# Designing a minibinder for an HK97 gp10 family phage protein

The binder covers an exposed β-sheet edge, its arginine-rich surroundings and a nonpolar patch on the neighboring helices. This surface belongs to the target, an HK97 gp10 family phage protein from Streptosporangiales.

Target sequence: MAGRSRNNTDDLRRLIRDVGKLPDEVRKELRPALRTVGRKAQDLARVNAAWSTRIPQAIRLSVSFAKRRPGVSVFVDRRRAEHGRALENLGRPGFFRHPVPNTGARGRLGRLAPNARIWVRQPARPFLFPAAESVREEMDTEIGRAVDAAARTLGFV

Starting binder: DEKEELKKLLESLADKMFDILEKDGDDEEDEDEFERLYREYIRVKSELKKFGDEFSYLYYVKIYIV

Predicted complex (target, then binder):
Amino acid sequence: MAGRSRNNTDDLRRLIRDVGKLPDEVRKELRPALRTVGRKAQDLARVNAAWSTRIPQAIRLSVSFAKRRPGVSVFVDRRRAEHGRALENLGRPGFFRHPVPNTGARGRLGRLAPNARIWVRQPARPFLFPAAESVREEMDTEIGRAVDAAARTLGFV
Amino acid sequence: DEKEELKKLLESLADKMFDILEKDGDDEEDEDEFERLYREYIRVKSELKKFGDEFSYLYYVKIYIV
């Protein structure tokens, strides 16, 4: 069938959908591989956020091997990484705008119009979204490798 | 009031979730517990939407999802 099963992730999704769960042999092969790739994404996100003293420590890896919904995510604690979500700018480079308190520290505009909202442009500093995107191909490769390894364990060559 | 109770519950769920992630362990029971906490977190956050502006203590990106 032309164009079907273009990547290992879609193949695994179909298997889980058809069987109703992630087979144990596949899960055993996937677990260390997904943690390894997930840690690469976490580490890249931390490097991308190295300009901050707080954000790198707010980045946490989550790997779930629930039978129906295995997944890999990187979480950010917003209490430690304030404004981190806005700085991502949806993963796009460039600038985003946000309001700030109208104080004298914002220069002459704040002193001339103390009640006016002040909007500043701030360079986007994406850290999490680019890191996640950079490992997606490796993730798919590892899924395929794990499925192949599980097939060999079960005697399917 | 109900809103404040839900906000306290939401923060408690986030605390427990990040406590698990900070262990950086390879324990399937911790992974299962994290999923249960996350589902409850989403449920409580949905209830908070009924009171206007939403609080959020976390965000994430999915690298792989079924």

The 66-residue binder lays a strand along the sheet edge and brings two helices against the sheet's face. All structures and binding effects here, however believable, are computed rather than measured. Each design mutates the parent, the best binder so far.

## F18H + S56W + I63Y

Binder F18, in the first helix, rests on target R60, F75, V76 and D77. Loop residue S56 touches target R78, and strand residue I63 meets target V72, A132, V135 and M139. Is this set an upgrade?

No, it is a large predicted downgrade. The binder shifts, H18 loses target R60 and F75, and W56 moves to target R85. Y63 hydrogen-bonds to the target's A132 backbone but leaves V135. Poorer nonpolar packing may be responsible.

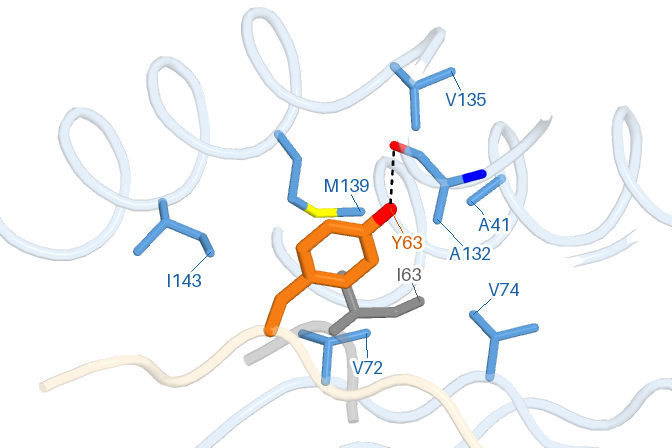
I63Y near target V72, A132 and M139, with the old side chain gray, the new one orange and target residues blue. In every panel, a dashed line is a polar contact in that particular model; the discussion ignores those that don't recur across predictions.

## E22D + L58F + Y59E

Binder E22 forms a salt bridge with target R60. On the binder's strand, L58 touches target F75, and Y59 lies against target V76, R78, G84, R85 and L128. Do these mutations affect binding?

They seem to: predicted binding weakens sharply, and no reliable pose emerges. Replacing a well-packed ring with a charge at 59 is a plausible cause, though it is not tested alone.

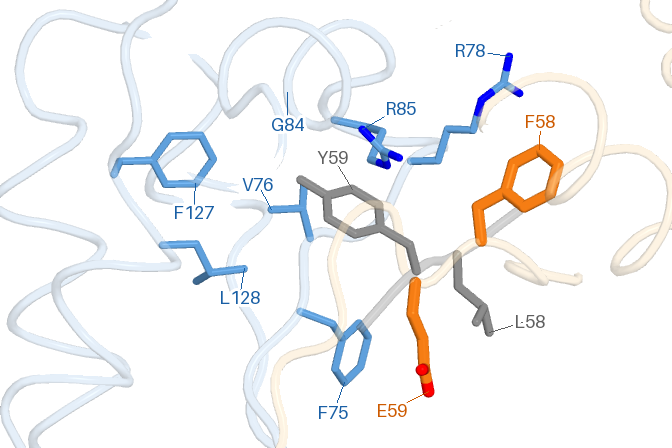
Y59E and L58F near target F75, V76, R78 and R85.

## G25Q + E31Q + Y64Q

The backbone of binder loop residue G25 hydrogen-bonds to target R35, and binder E31 pairs with target R31. Y64, ending the strand, touches target T9, V72, M139 and I143. Are these glutamines likely to hurt the interaction?

Yes, they are predicted to hurt it badly. The binder's placement becomes uncertain, so it is unclear whether loop shape, charge or packing matters most.

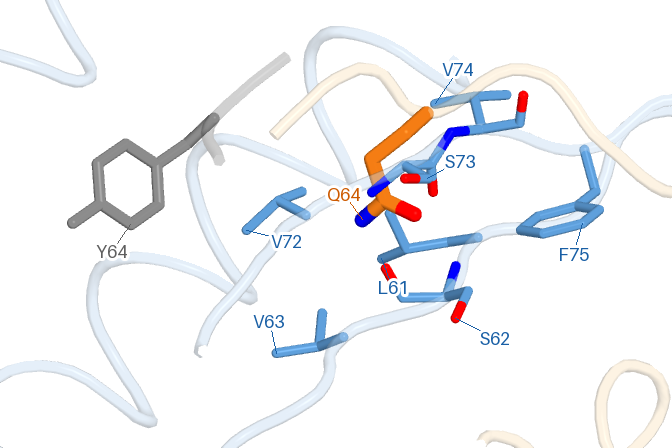
Y64Q, overlaid on the parent's pose, near target V72, S73 and V74.

## E11H + E31N

Binder E11 and E31, one on each helix, form salt bridges with target R79 and R31 respectively. Does this pair of mutations strengthen binding?

No, predicted binding gets much weaker, with no dependable pose. Both mutations remove negative charge, which probably costs attraction to this arginine-rich surface.

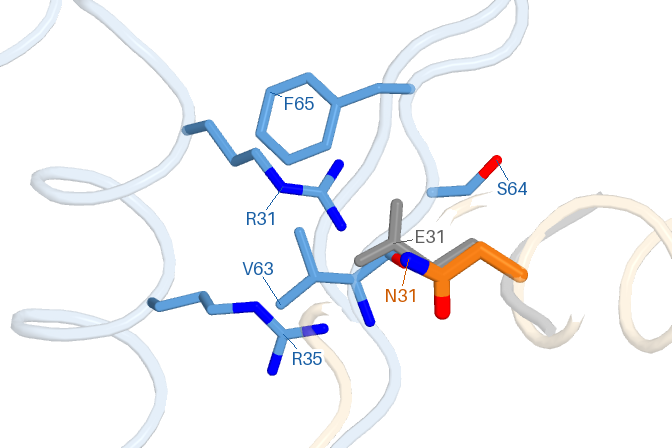
E31N, overlaid on the parent's pose, near target R31 and R35.

## E31Q + Y57Q + V61Q

Binder E31 pairs with target R31, Y57 leans on target R79 just before the strand, and V61 sits against target L128, F129 and A132. Does this variant gain or lose affinity?

It loses a great deal of predicted affinity and has no clear placement. A polar amide likely suits the greasy site at 61 poorly, though the other mutations may contribute.

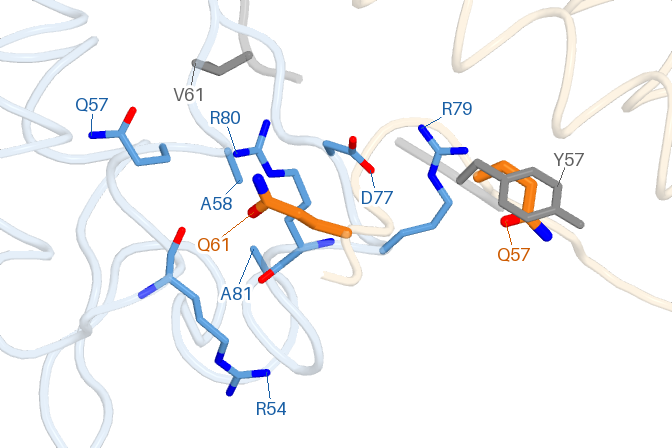
V61Q and Y57Q, overlaid on the parent's pose, with target D77, R79 and R80.

## L21H + K62R

Binder L21 reaches from the first helix to target R60, S62 and F75. Strand residue K62 has a backbone hydrogen bond with target R136. Is this pair an upgrade?

No, it is a steep predicted downgrade, without a trustworthy pose. Histidine may fit the sheet face less well than leucine, but the arginine's effect cannot be separated out.

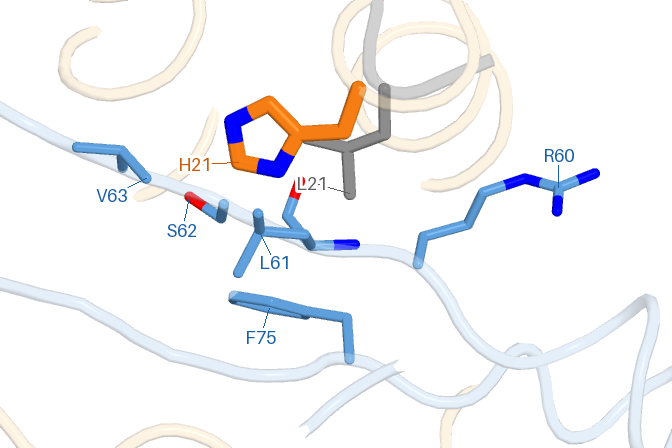
L21H, overlaid on the parent's pose, near target R60, S62 and F75.

## E11D + S56K + Y59F

Binder E11 pairs with target R79, and S56 touches target R78. Y59 packs around target R85 and L128 while its backbone bonds to target V76. Do these mutations affect binding?

They seem to: predicted binding weakens. In a shifted pose, D11 keeps a backbone hydrogen bond with target R79 in place of the salt bridge, and K56 finds no lasting partner. F59 retains only target R78 and R85. The new lysine may be unwelcome among arginines.

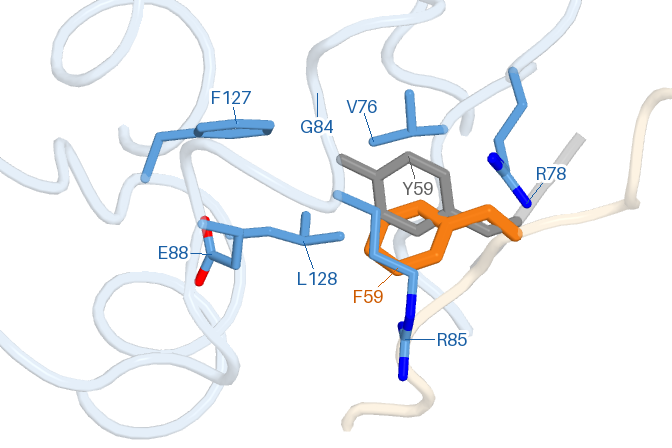
Y59F near target V76, R78, R85 and L128.

## E11D + F34L + L58N

Binder E11 pairs with target R79. F34, on the second helix, and L58, on the strand, both touch target F75, and F34 also meets target S62. Are these mutations likely to hurt?

Yes, the predicted damage is severe. The binder moves, and D11 again lacks the salt bridge. L34 now meets target R69 and N58 meets target R78, suggesting that the nonpolar cluster around target F75 helps hold the pose.

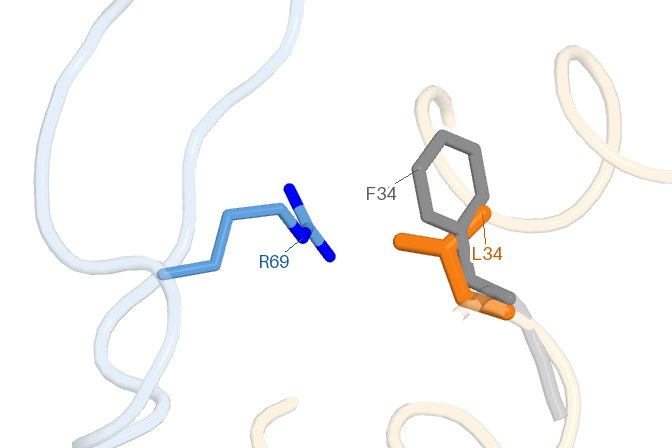
F34L beside target R69, with the parent overlaid on the new pose.

## F18N + E28W

Binder F18 covers target R60, F75, V76 and D77, while E28, on the second helix, pairs with target R31. Does this combination strengthen binding?

No, predicted binding falls steeply, and no convincing complex forms. As with histidine, a smaller polar residue at 18 probably covers the sheet poorly, and a salt-bridging acid disappears too.

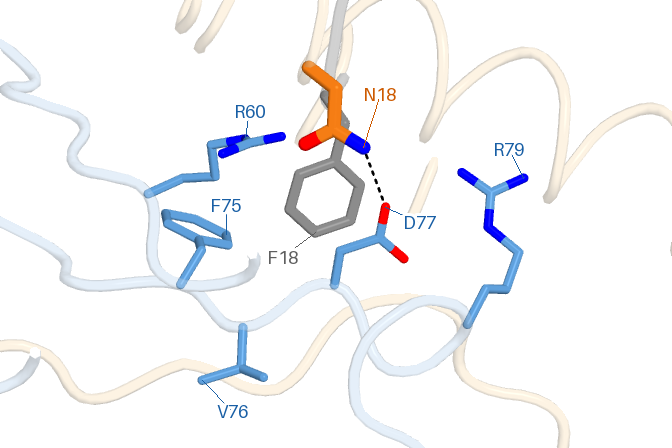
F18N near target R60, F75 and D77.

## E11W + E28T

Binder E11 and E28 make salt bridges with target R79 and R31 respectively. Does this variant gain or lose affinity?

It is predicted to lose heavily, and its pose is unresolved. Tryptophan can stack on arginine, but that apparently cannot make up for removing both acids.

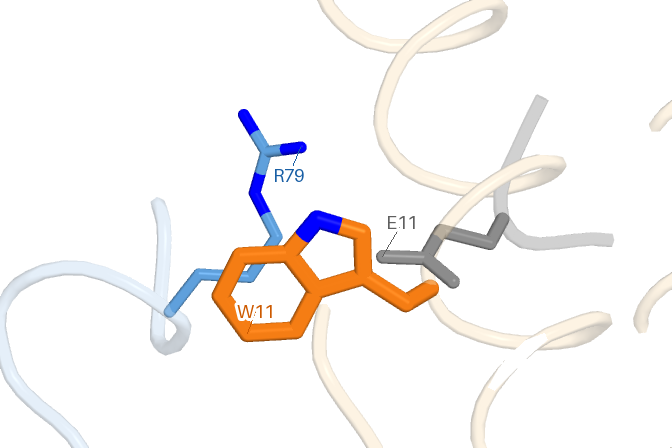
E11W beside target R79.

## L58N + Y64I

On the binder's strand, L58 touches target F75, and Y64 reaches target T9, V72, M139 and I143. Is this pair an upgrade?

No, it is a major predicted downgrade, with no credible pose. Both designs containing L58N fare badly, hinting that 58 prefers a nonpolar side chain, although neither isolates it.

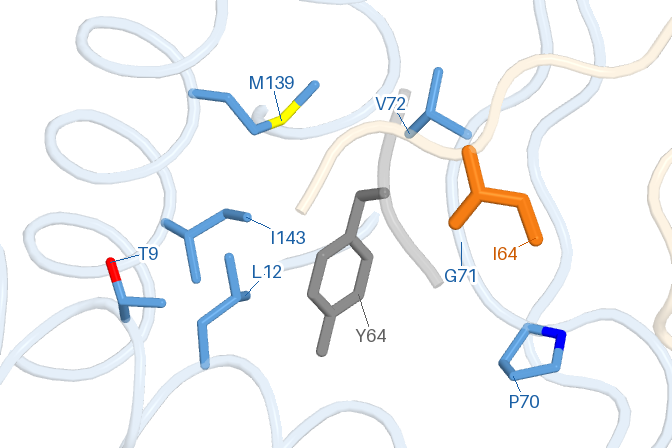
Y64I near target T9, V72, M139 and I143.

## R39A + Y64P

The binder's own R39, on its second helix, has no persistent target contact. Binder Y64 packs against target T9, V72, M139 and I143 and shares a backbone hydrogen bond with V72. Do these mutations affect binding?

They seem to: predicted binding improves, and this design becomes the parent. A39 still makes no steady contact, while P64 trades the tyrosine's partners for target R136. Elsewhere, binder E35 pairs with target R69, and binder K62 bonds to the target's P70 backbone. Removing a positive charge may ease repulsion, or proline may redirect the strand's end. Neither mutation can take sole credit.

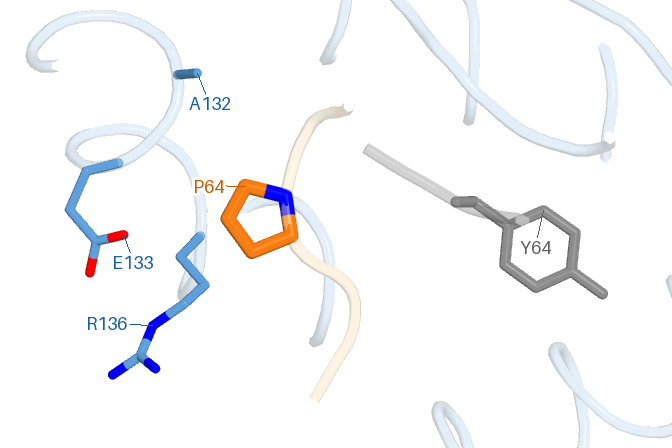
Y64P near target A132, E133 and R136, with the parent overlaid on the new pose.

## L21E + Y57K + V61L

Binder L21 touches target R60, S62 and F75, and Y57 leans on target R79. V61 meets target L128, F129 and A132, with its backbone paired to target V74. Are these mutations likely to hurt?

Yes, predicted binding suffers greatly. E21 still touches target F75, but K57 only grazes target R78. L61 pairs with target V76 and takes the site that binder Y59 held, so the strand appears to have slipped by two residues.

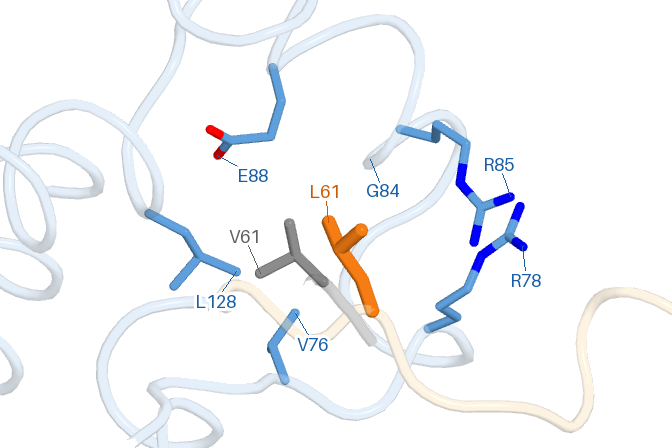
V61L near target V76, R85 and L128, with the parent overlaid on the new pose.

## E22D + K62H + I63M

Binder E22 pairs with target R60 and R80, and K62 bonds to the target's P70 backbone. I63 sits among target A41, V72, A132, V135 and M139. Does this set strengthen binding?

Yes, it strengthens predicted binding, and all three mutations pass to the new parent. D22 keeps its salt bridges. H62 touches target R69 and G71 and hydrogen-bonds to target S73, while M63 retains the isoleucine's neighbors except V135. Shedding another positive charge while staying nonpolar at 63 may help, but the contributions are not separated.

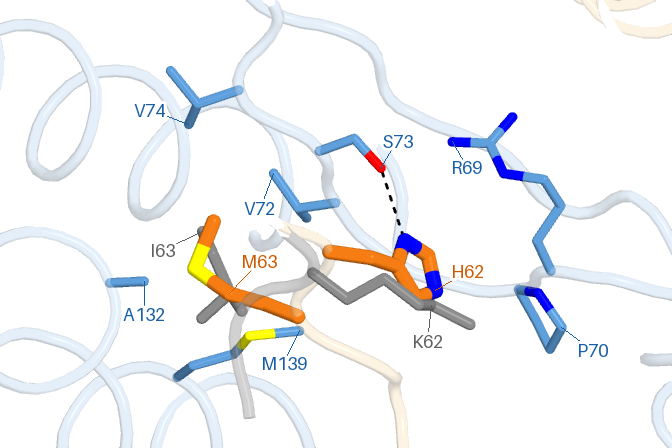
I63M and K62H near target R69, V72, S73 and M139.

## F18W + V61I + M63Y

Binder F18 covers the sheet around target F75, V61 meets target L128, F129 and A132, and M63 meets target A41, V72, A132 and M139. Does this variant gain or lose affinity?

It loses predicted affinity. W18 spreads to target A58, I59 and R80, and I61 adds packing on target V74. Y63 again bonds to the target's A132 backbone but no longer packs against V72. Binder E28 also loses target R31. The larger side chains may crowd the interface, though the contacts give no clear explanation.

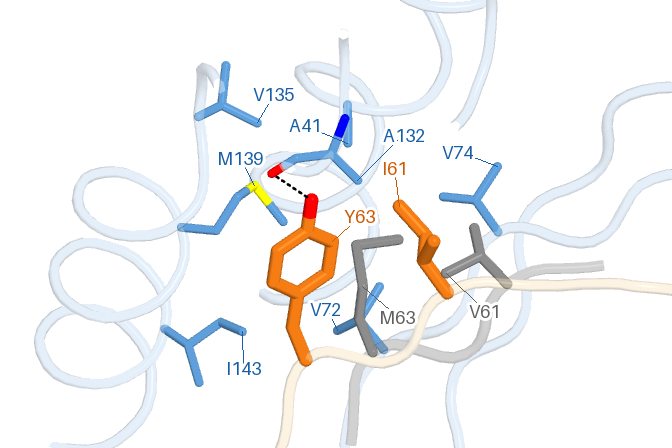
M63Y and V61I near target V72, V74, A132 and M139.

## Y38H + V66N

Binder Y38, on the second helix, touches target R69 and F75. Terminal V66 only brushes target R13. Is this pair an upgrade?

No, it is more of a sidegrade in the predictions, and the parent stays. H38 keeps the same partners and N66 remains peripheral, which probably explains the tolerance.

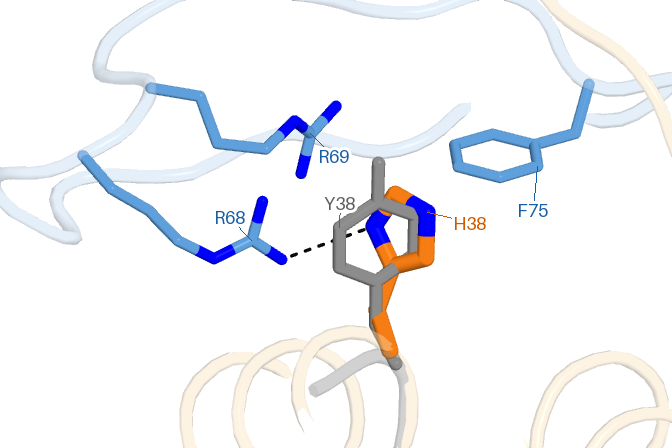
Y38H near target R68, R69 and F75.

## What this target wants

The best design carries E22D + R39A + K62H + I63M + Y64P. It has a confidently modelled interface and is predicted to bind far better than the starting binder.

Final binder: DEKEELKKLLESLADKMFDILDKDGDDEEDEDEFERLYAEYIRVKSELKKFGDEFSYLYYVHMPIV

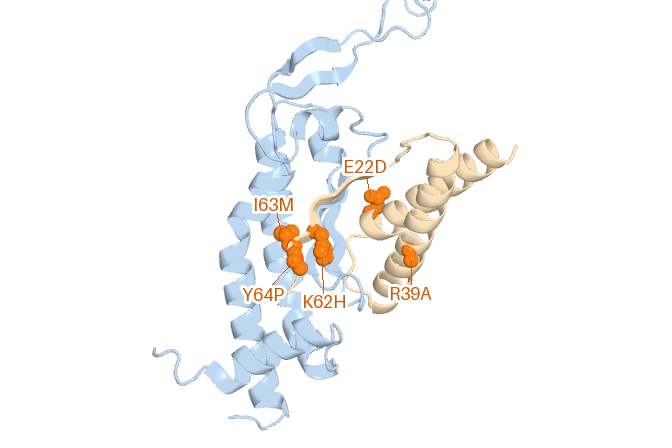
The final complex, with the target pale blue, the binder pale orange and the mutated side chains as orange spheres.

Because mutations come in groups, preferences at single positions are inferences. The predictions favor a binder strand whose residues 59, 61 and 63 pair with target V76, V74 and V72. Its side chains suit the adjoining helices best as tyrosine at 59, valine at 61 and a nonpolar chain such as methionine at 63. Histidine at 62 and proline at 64 fit alongside them, and Y57 and I65 anchor the ends.

The predictions also favor nonpolar binder residues at 18, 21, 34 and 58 around target F75, and acids at binder 11, 15, 22, 24, 26, 28, 31 and 35 facing the target's arginines. Binder positions 38 and 66 seem more forgiving. Designs fare worse in the predictions when they strip away those acids, add lysine near target R78, make the packed positions polar or put tyrosine at 63.